The target is a MINDY deubiquitinase domain-containing protein from a Candida/Metschnikowiaceae yeast. Its binding site is mostly helical and mixes nonpolar side chains with acidic ones.

Target sequence: MAEQISFPVKRITWSQYEHETPILLQEANGPCPLIALVNTLLLQNDIYQREAGFNPKSNNVGGAARHGESVAKIRALLHRHLDKRVSLDEVLGCLGDVLLDVYNHDFAVVNRLLENLPLLHTGLSVNPNIYSGGFPRDLSTDIFDAFGLPFMHGWLWDPKDDVHKDQFQELQTFDGIQDYLLDPKQDPRLKADIQQWLDRHSTQLTAYGLKVIDEKMEPDSLAVFFRNNHFSTLYKAHDHDLYLLVTDSSLSGRCVWQSVISVSGSDDLFFSGDFVPISDNSDVGGFTNNEDLELVRQLQEEEDAALAQRMQSRYEKRDSSNSRPQVLPNEKTEKKKKEKSDVPPKKGKLSCVIV

The starting design is an 89-residue minibinder: SGEWRRNLRRRRGTFTENELLLMILMLKFQISHLEGPENPNYAFLERLFEKSMAGESLTQEEKEQLYAIAEDITDKHEPQSSFLIRLFA

Co-folded model of the target and the binder:
Amino acid sequence: MAEQISFPVKRITWSQYEHETPILLQEANGPCPLIALVNTLLLQNDIYQREAGFNPKSNNVGGAARHGESVAKIRALLHRHLDKRVSLDEVLGCLGDVLLDVYNHDFAVVNRLLENLPLLHTGLSVNPNIYSGGFPRDLSTDIFDAFGLPFMHGWLWDPKDDVHKDQFQELQTFDGIQDYLLDPKQDPRLKADIQQWLDRHSTQLTAYGLKVIDEKMEPDSLAVFFRNNHFSTLYKAHDHDLYLLVTDSSLSGRCVWQSVISVSGSDDLFFSGDFVPISDNSDVGGFTNNEDLELVRQLQEEEDAALAQRMQSRYEKRDSSNSRPQVLPNEKTEKKKKEKSDVPPKKGKLSCVIV
Amino acid sequence: SGEWRRNLRRRRGTFTENELLLMILMLKFQISHLEGPENPNYAFLERLFEKSMAGESLTQEEKEQLYAIAEDITDKHEPQSSFLIRLFA
């Protein structure tokens, strides 16, 4: 009864893999860290399989190469559920298999990772370093590291900004900044200056941050990307452009990639798996106007309601005997609301916003 | 298939200490995730894990109970038991 959630599964084709790839789709209340992790792992495995076929001498000891057999089982699982739904329990089971395949020599580490794997579904907190970039090593980074997935953000202070340099150099991380803002002993004007900077960059991506990500990523590589309280799959193509994998179930037509051109995201374009732009004047998979999109959304809402009713029935049956509480990520912007006994409002916890 | 059941029976007494630890870990994960941590086998497996990490070998009685749990869980949850099935081979 730990599993009461499922995900739609869509097939894609993309230029780096000769076969279809099944991916998980994001629904309004779905767990975006889990979805991003699984999709990034599968696409990384796509690239590995292509490289292994082209150059059998290649010793690709990175993520997907070390997880090959277990990732193949995740791929097979999702493939059996194409155009349907796959359960959370099945996905987490496969992820546990991957961790045991890789960490079979460090039992304390793998035990901790397995115990915390459900955080991908219930709420994974992140602590971006706004001054230096990257993340301090913690449980969230350990999980992505364990799967061999680069984990990136672009909420980065610009070195040309002399006004905030000393404060960001002192505070470093989002958690450090939140502790500072909550400290009544600190100068309210300095707190307001920092808060204004955060508000100005509230989408959690700055122009300098985007530049740094572009410089760090090798062409034809993938990473898990955190922006706007959302985890996604980021790909740097051979042409050096950056793309996000489209996982929004309301946009699941023929759109595979969305460009990352600017900080705002307002100019983002959609692309096929072969990185051919999709025009709103063309047949982009049958969902090219509001009426078509509304129909698809209504059908998905009907399926979600039916699923929720089946899951509620299973929960009530289990609850009458002896139930294990399961935290579901259906909280809008306030993930800790589901856990009413959660720590007081420590605003230093960033996680996927469920809206 | 029933092949994994024959393999588990064949491997009784031949699992290395590392293999027993991996079995414990996967069973702890599956029971917690699929059945709930209130399952009494979870507490038992936690004790076995702590014992093994402290360097102590499992008794024969503990091993037999572990194999029984492994068979029960793999039978109930075969689609989610690919690691265990490979471990038994």
């Amino acid at each position: 009864m730990a599993e009461q959630i499922s995900f739609p599964v869509k097939r894609i084709t993309w230029s780096q893999y000769e076969h279809e790839t099944p991916i998980l789709l994001q629904e309004a209340n779905g767990p975006c860290p889990l979805i991003a992790l699984v999709n990034t792992l599968l696409l990384q495995n796509d690239i590995y399989q292509r490289e292994a076929g082209f150059n059998p001498k290649s010793n690709n000891v990175g993520g997907a190469a070390r997880h090959g057999e277990s990732v193949a089982k995740i791929r097979a699982l999702l493939h059996r559920h194409l155009d349907k739904r796959v359960s959370l329990d099945e996905v987490l089971g496969c992820l546990g298999d991957v961790l045991l395949d890789v960490y079979n020599h460090d039992f304390a580490v793998v035990n901790r990772l397995l115990e915390n794997l459900p955080l991908l579904h219930t709420g994974l907190s992140v602590n971006p370093n706004i001054y230096s970039g990257g993340f301090p090593r913690d449980l969230s980074t350990d999980i992505f590291d364990a799967f061999g997935l680069p984990f990136m953000h672009g909420w980065l202070w610009d070195p040309k900004d002399d006004v905030h340099k000393d404060q960001f150099q002192e505070l470093q991380t989002f958690d450090g900044i939140q502790d500072y803002l909550l400290d009544p002993k600190q100068d309210p004007r300095l707190k307001a200056d920092i808060q204004q900077w955060l508000d100005r960059h509230s989408t959690q991506l700055t122009a300098y941050g985007l530049k740094v990500i572009d410089e760090k990523m090798e062409p034809d590589s993938l990473a898990v990307f955190f922006r706007n309280n959302h985890f996604s799959t980021l790909y740097k193509a051979h042409d050096h452009d950056l793309y996000l994998l489209v996982t929004d179930s309301s946009l699941s037509g023929r759109c595979v990639w969305q460009s990352v051109i600017s900080v705002s995201g307002s100019d983002d374009l959609f692309f096929s798996g072969d990185f051919v732009p999709i025009s709103d004047n063309s047949d982009v998979g049958g969902f090219t106007n509001n009426e078509d999109l509304e129909l698809v959304r209504q059908l998905q809402e009907e399926e979600d309601a039916a699923l929720a009713q089946r899951m509620q029935s299973r929960y009530e049956k289990r609850d009458s005997s002896n139930s294990r509480p399961q935290v579901l990520p259906n909280e809008k912007t306030e993930k800790k609301k589901k856990e009413k006994s959660d720590v007081p409002p420590k605003k230093g916890k960033l996680s996927c916003v469920i809206v | 298939s029933g092949e994994w059941r024959r393999n588990l029976r064949r491997r009784r007494g031949t699992f290395t200490e590392n293999e027993l630890l991996l079995m414990i870990l996967m069973l702890k994960f599956q029971i917690s995730h699929l059945e709930g941590p209130e399952n009494p086998n979870y507490a038992f497996l936690e004790r076995l894990f702590e014992k093994s990490m402290a360097g102590e070998s499992l008794t024969q009685e503990e091993k037999e109970q572990l194999y029984a749990i492994a068979e029960d869980i793999t039978d109930k949850h075969e689609p989610q038991s690919s690691f265990l099935i490979r471990l038994f081979a």

The binder's second helix runs across the site, from target Phe107 past Leu100 to Leu92, with its third and fifth helices contributing at the edges. All structures and binding effects described here come from computation, not from laboratory measurement. Each variant makes one or more swaps in the binder and is compared with the reference, the best design so far.

## Variant 1: positions 21 and 30

With p.Leu21Val and p.Gln30Arg, predicted binding is stronger. Val21 keeps leucine's contact with target Phe107, while Arg30 forms a salt bridge to target Asp97 where glutamine had no lasting partner. The charge pair is a plausible cause, though the swaps are not tested separately. Both enter the reference.

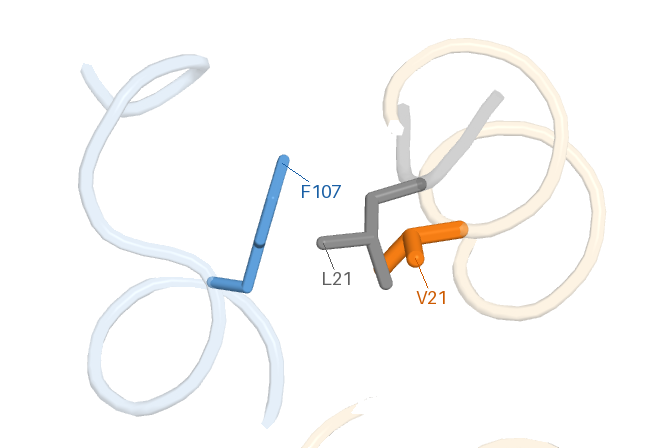
The p.Leu21Val swap beside target Phe107, with the old side chain gray, the new one orange and the target blue. In every panel, a dashed line is a polar contact in that particular model; only those that persist from model to model count as bonds in the text.

## Variant 2: position 29

The swap p.Phe29Leu is predicted to diminish binding sharply and is dropped. Phe29 lies against target Leu92, Gly96, Leu114, Leu117 and Pro118, whereas the leucine variant cannot be placed reliably. Hydrophobicity alone seems insufficient for this patch.

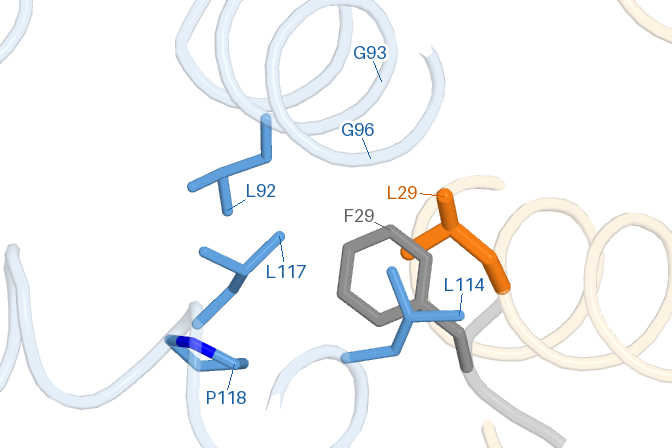
The p.Phe29Leu swap with target Leu92, Gly93, Gly96, Leu114, Leu117 and Pro118.

## Variant 3: positions 29 and 42

Combining p.Phe29Ser and p.Tyr42Asn is expected to give a far weaker binder, so the reference stands. Again no dependable binding arrangement emerges. Tyr42 only grazed target Glu115, making the loss of the well-packed Phe29 ring the likelier cause.

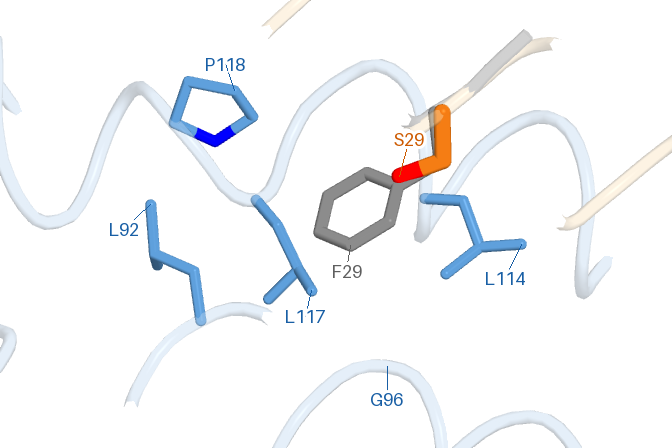
The p.Phe29Ser swap with target Leu92, Gly96, Leu114, Leu117 and Pro118.

## Variant 4: position 33

The modelled interface improves with p.His33Ile, which is carried forward. Histidine touched target Asp89 and Leu92, while isoleucine touches only Leu92. A nonpolar side chain probably makes a better partner for that leucine.

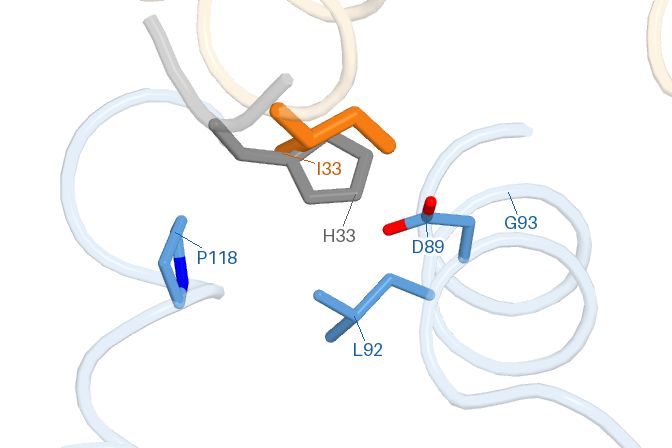
The p.His33Ile swap with target Asp89, Leu92, Gly93 and Pro118.

## Variant 5: positions 21 and 49

Together, p.Val21Ile and p.Phe49Asp are predicted to be harmful, and neither is kept. Ile21 still meets target Phe107. Phe49 rested on target Phe107 and Asn111, but aspartate offers only a hydrogen bond to Asn111, and binder Met53 also loses touch with Phe107. Thinner nonpolar cover around that ring may explain the decline.

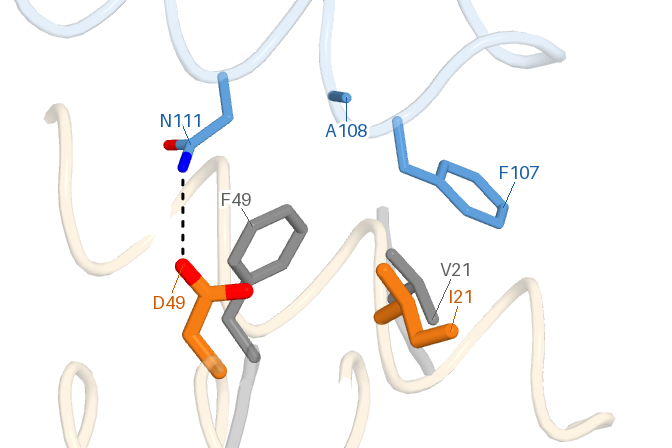
The p.Phe49Asp and p.Val21Ile swaps with target Phe107, Ala108 and Asn111.

## Variant 6: position 25

Predicted binding is much weaker with p.Leu25Phe, so leucine stays. Leu25 sits against target Leu100, Phe107 and Asn111. With phenylalanine the binder docks differently, putting the new ring on target Leu114, Leu117 and Pro118. The original space may be too tight for it.

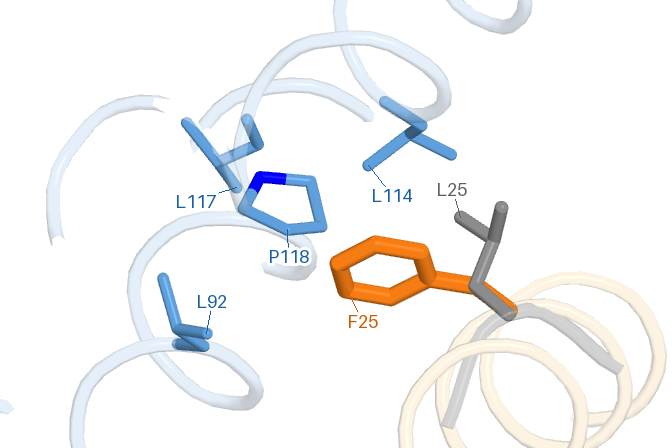
The p.Leu25Phe swap with target Leu92, Leu114, Leu117 and Pro118, the old binder overlaid on the new pose.

## Variant 7: position 18

The swap p.Asn18Asp is predicted to be harmless, but offers no gain and is not adopted. Both side chains lean on target Phe107, suggesting that their similar shape matters more than their charge.

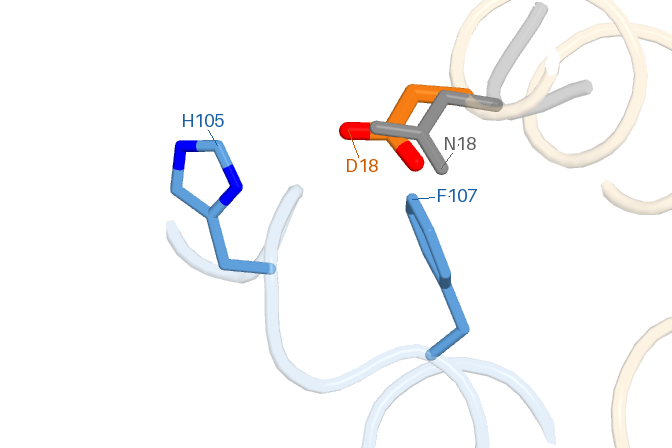
The p.Asn18Asp swap with target His105 and Phe107.

## Variant 8: position 29

With p.Phe29Glu, the modelled interface deteriorates severely, and the swap is discarded. The ring's packing on target Leu92, Gly96, Leu114 and Leu117 gives way to an uncertain placement of the binder. Burying a carboxylate among leucines would presumably be costly.

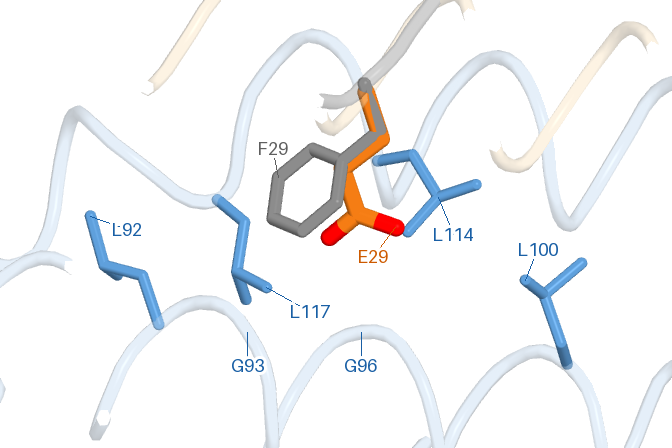
The p.Phe29Glu variant overlaid on the earlier pose, with target Leu92, Gly93, Gly96, Leu100, Leu114 and Leu117.

## Variant 9: position 83

In the fifth helix, p.Phe83Ser leaves predicted binding about the same, and the reference is retained. Packing against target Leu100 is exchanged for a hydrogen bond to target Asp97. Either the two roughly balance or this position contributes little.

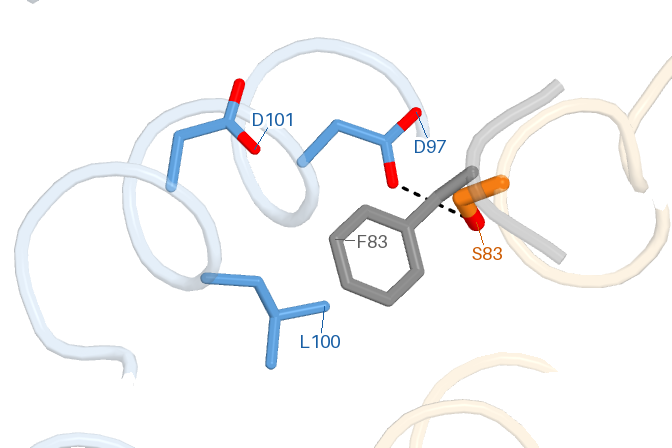
The p.Phe83Ser swap with target Asp97, Leu100 and Asp101.

## Variant 10: positions 21, 30 and 53

A variant carrying p.Val21Asn, p.Arg30His and p.Met53Gln is expected to be a weaker binder and is set aside. His30 loses arginine's contact with target Gly93 and its salt bridge to target Asp97. Asn21 still meets target Phe107, but Gln53 only brushes the ring that methionine lay against. Both the lost charge pair and the more polar surroundings of Phe107 could contribute.

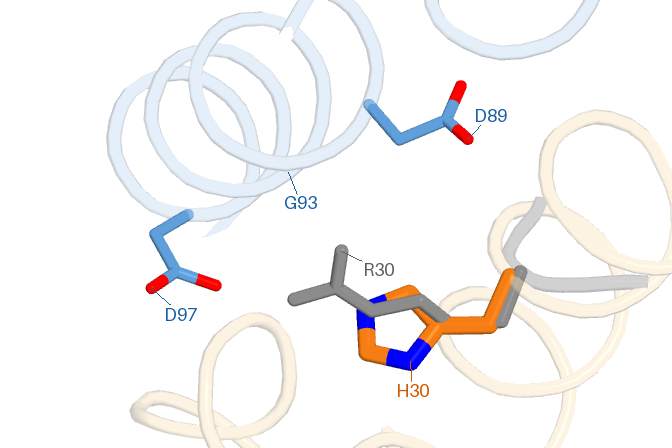
The p.Arg30His swap with target Asp89, Gly93 and Asp97.

## Variant 11: position 29

The swap p.Phe29Val is predicted to be very harmful, so phenylalanine remains. Of target Leu92, Gly96, Leu114 and Leu117, valine reaches only Leu114. Taken with the other replacements here, this suggests that the patch needs a large, flat, nonpolar group.

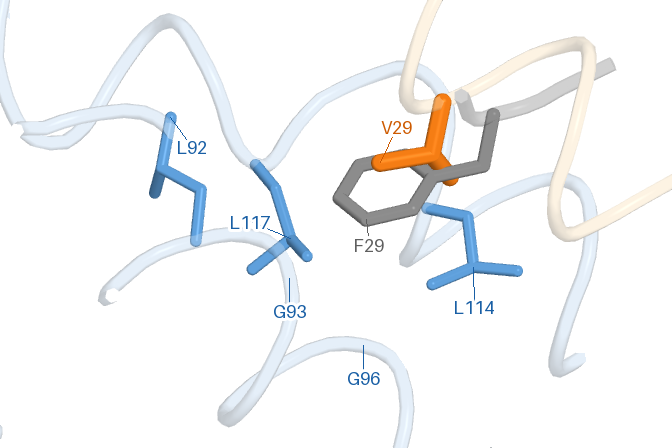
The p.Phe29Val swap with target Leu92, Gly93, Gly96, Leu114 and Leu117.

## Variant 12: position 86

Predicted binding hardly changes with p.Arg86Ala, which is not kept. Arg86 pairs with target Asp101 but also lies near the positive target Lys73, while alanine engages neither. Losing an attraction and a repulsion together may cancel out.

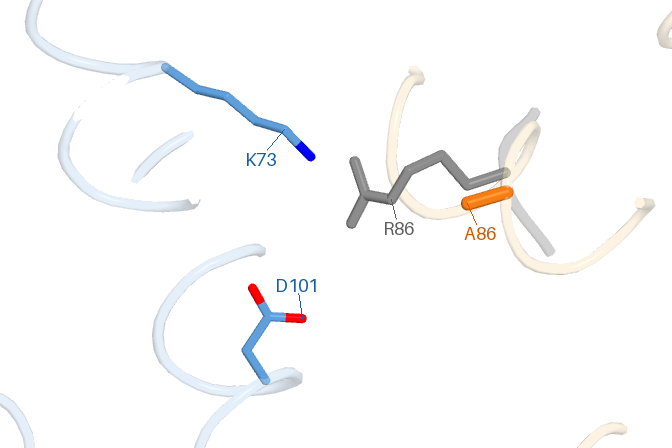
The p.Arg86Ala swap with target Lys73 and Asp101.

## Variant 13: positions 30 and 33

The pair p.Arg30Asn and p.Ile33Lys is predicted to diminish binding greatly, and the reference holds. Asn30 gives up arginine's contacts with target Gly93 and Asp97. Lys33 brings a charge to target Leu92, isoleucine's partner, and touches target Asp89 without forming a salt bridge. Either change could be costly.

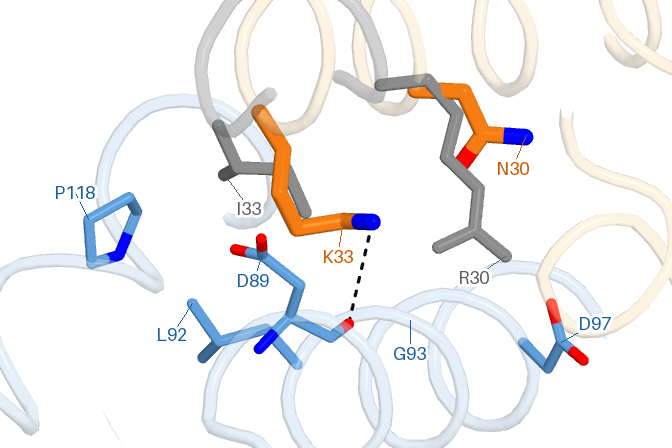
The p.Ile33Lys and p.Arg30Asn swaps with target Asp89, Leu92, Gly93, Asp97 and Pro118.

## Variant 14: positions 26, 74 and 86

Jointly, p.Met26His, p.Thr74Leu and p.Arg86Asp are predicted to boost binding, and all three join the reference. His26 keeps methionine's packing on target Leu100 and turns a simple contact with target Asp97 into a hydrogen bond. Asp86 gives up the bridge to target Asp101 and pairs with target Lys73, formerly a like-charged neighbour. Position 74 has no stable target contact before or after, so contacts cannot explain any part it plays. Better polar matching may help, but no swap is isolated.

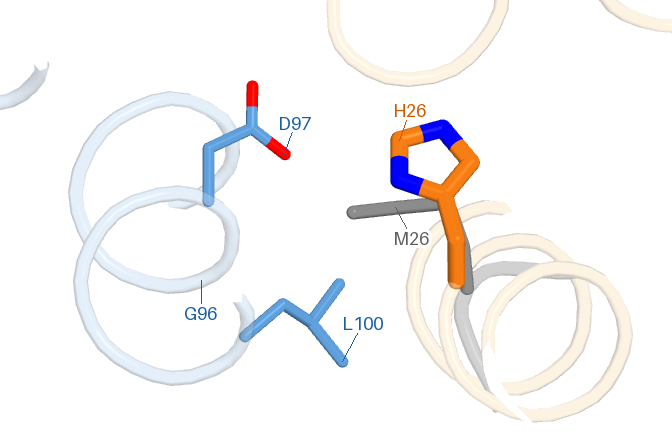
The p.Met26His swap with target Gly96, Asp97 and Leu100.

## Variant 15: position 81

The loop swap p.Ser81Asp is predicted to be neutral and is left out. Serine had no regular partner, whereas aspartate approaches the like charge of target Asp97, and binder Gln80 leaves target Glu90. These contacts look unfavorable and do not explain the tolerance.

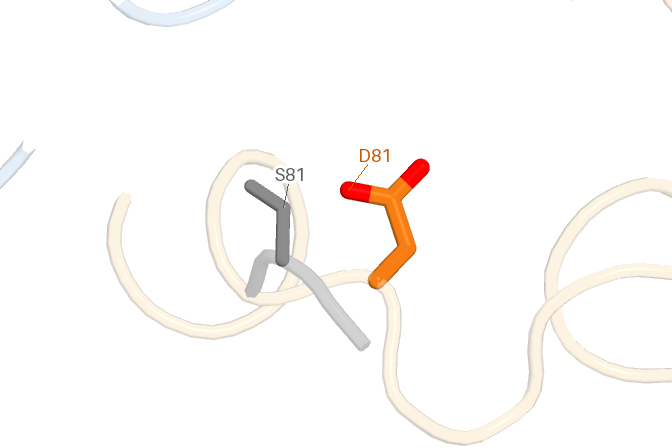
The p.Ser81Asp swap, with the old binder overlaid on the new pose and no target residue near enough to draw.

## Variant 16: positions 18, 21 and 30

With p.Asn18Asp, p.Val21Thr and p.Arg30His, predicted binding is essentially unchanged, and the reference stays. Positions 18 and 21 still contact target Phe107. In this reference, Arg30 touches target Gly93 without bridging to target Asp97. His30 keeps that contact and adds a hydrogen bond to Asp97, which may be why it is tolerated here, whereas it found no partner in variant 10.

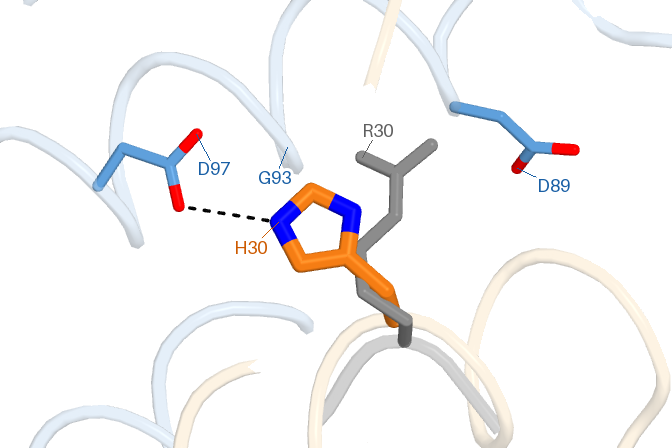
The p.Arg30His swap with target Asp89, Gly93 and Asp97.

## The design and its target

The overall best is variant 14, which carries p.Leu21Val, p.Met26His, p.Gln30Arg, p.His33Ile, p.Thr74Leu and p.Arg86Asp. Its interface is modelled with confidence, and its predicted binding is far stronger than that of the starting design.

Final sequence: SGEWRRNLRRRRGTFTENELVLMILHLKFRISILEGPENPNYAFLERLFEKSMAGESLTQEEKEQLYAIAEDILDKHEPQSSFLIDLFA

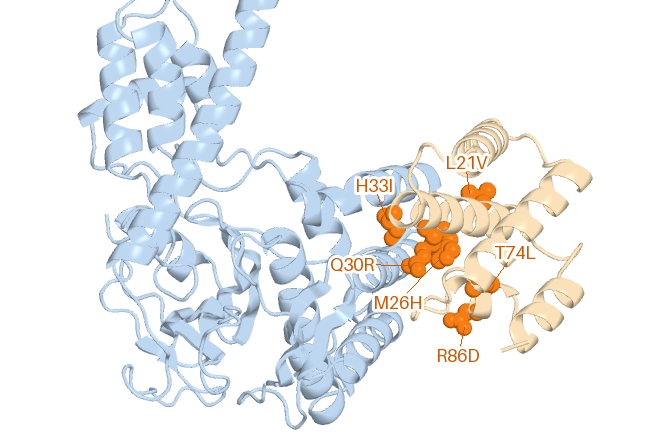
The final complex, with the target pale blue, the binder pale orange and side chains that differ from the start as orange spheres.

The predictions favor a nonpolar core on the binder's second helix: phenylalanine at 29 for the leucine-rich patch around target Gly96, leucine at 25 beside target Leu100, and isoleucine at 33 against target Leu92. Binder Phe49 and Met53 appear useful around target Phe107, though that evidence comes from combined swaps.

Around this core, the favored designs offer target Asp97 a hydrogen bond or salt bridge from position 26 or 30. Binder Lys28 engages target Asn111 and Glu115 but is never varied, while positions 18, 81, 83 and 86 tolerate the single swaps tried. The predictions argue against a smaller or charged residue at 29, a bulky ring at 25 and, less certainly, a charge at 33 or 49.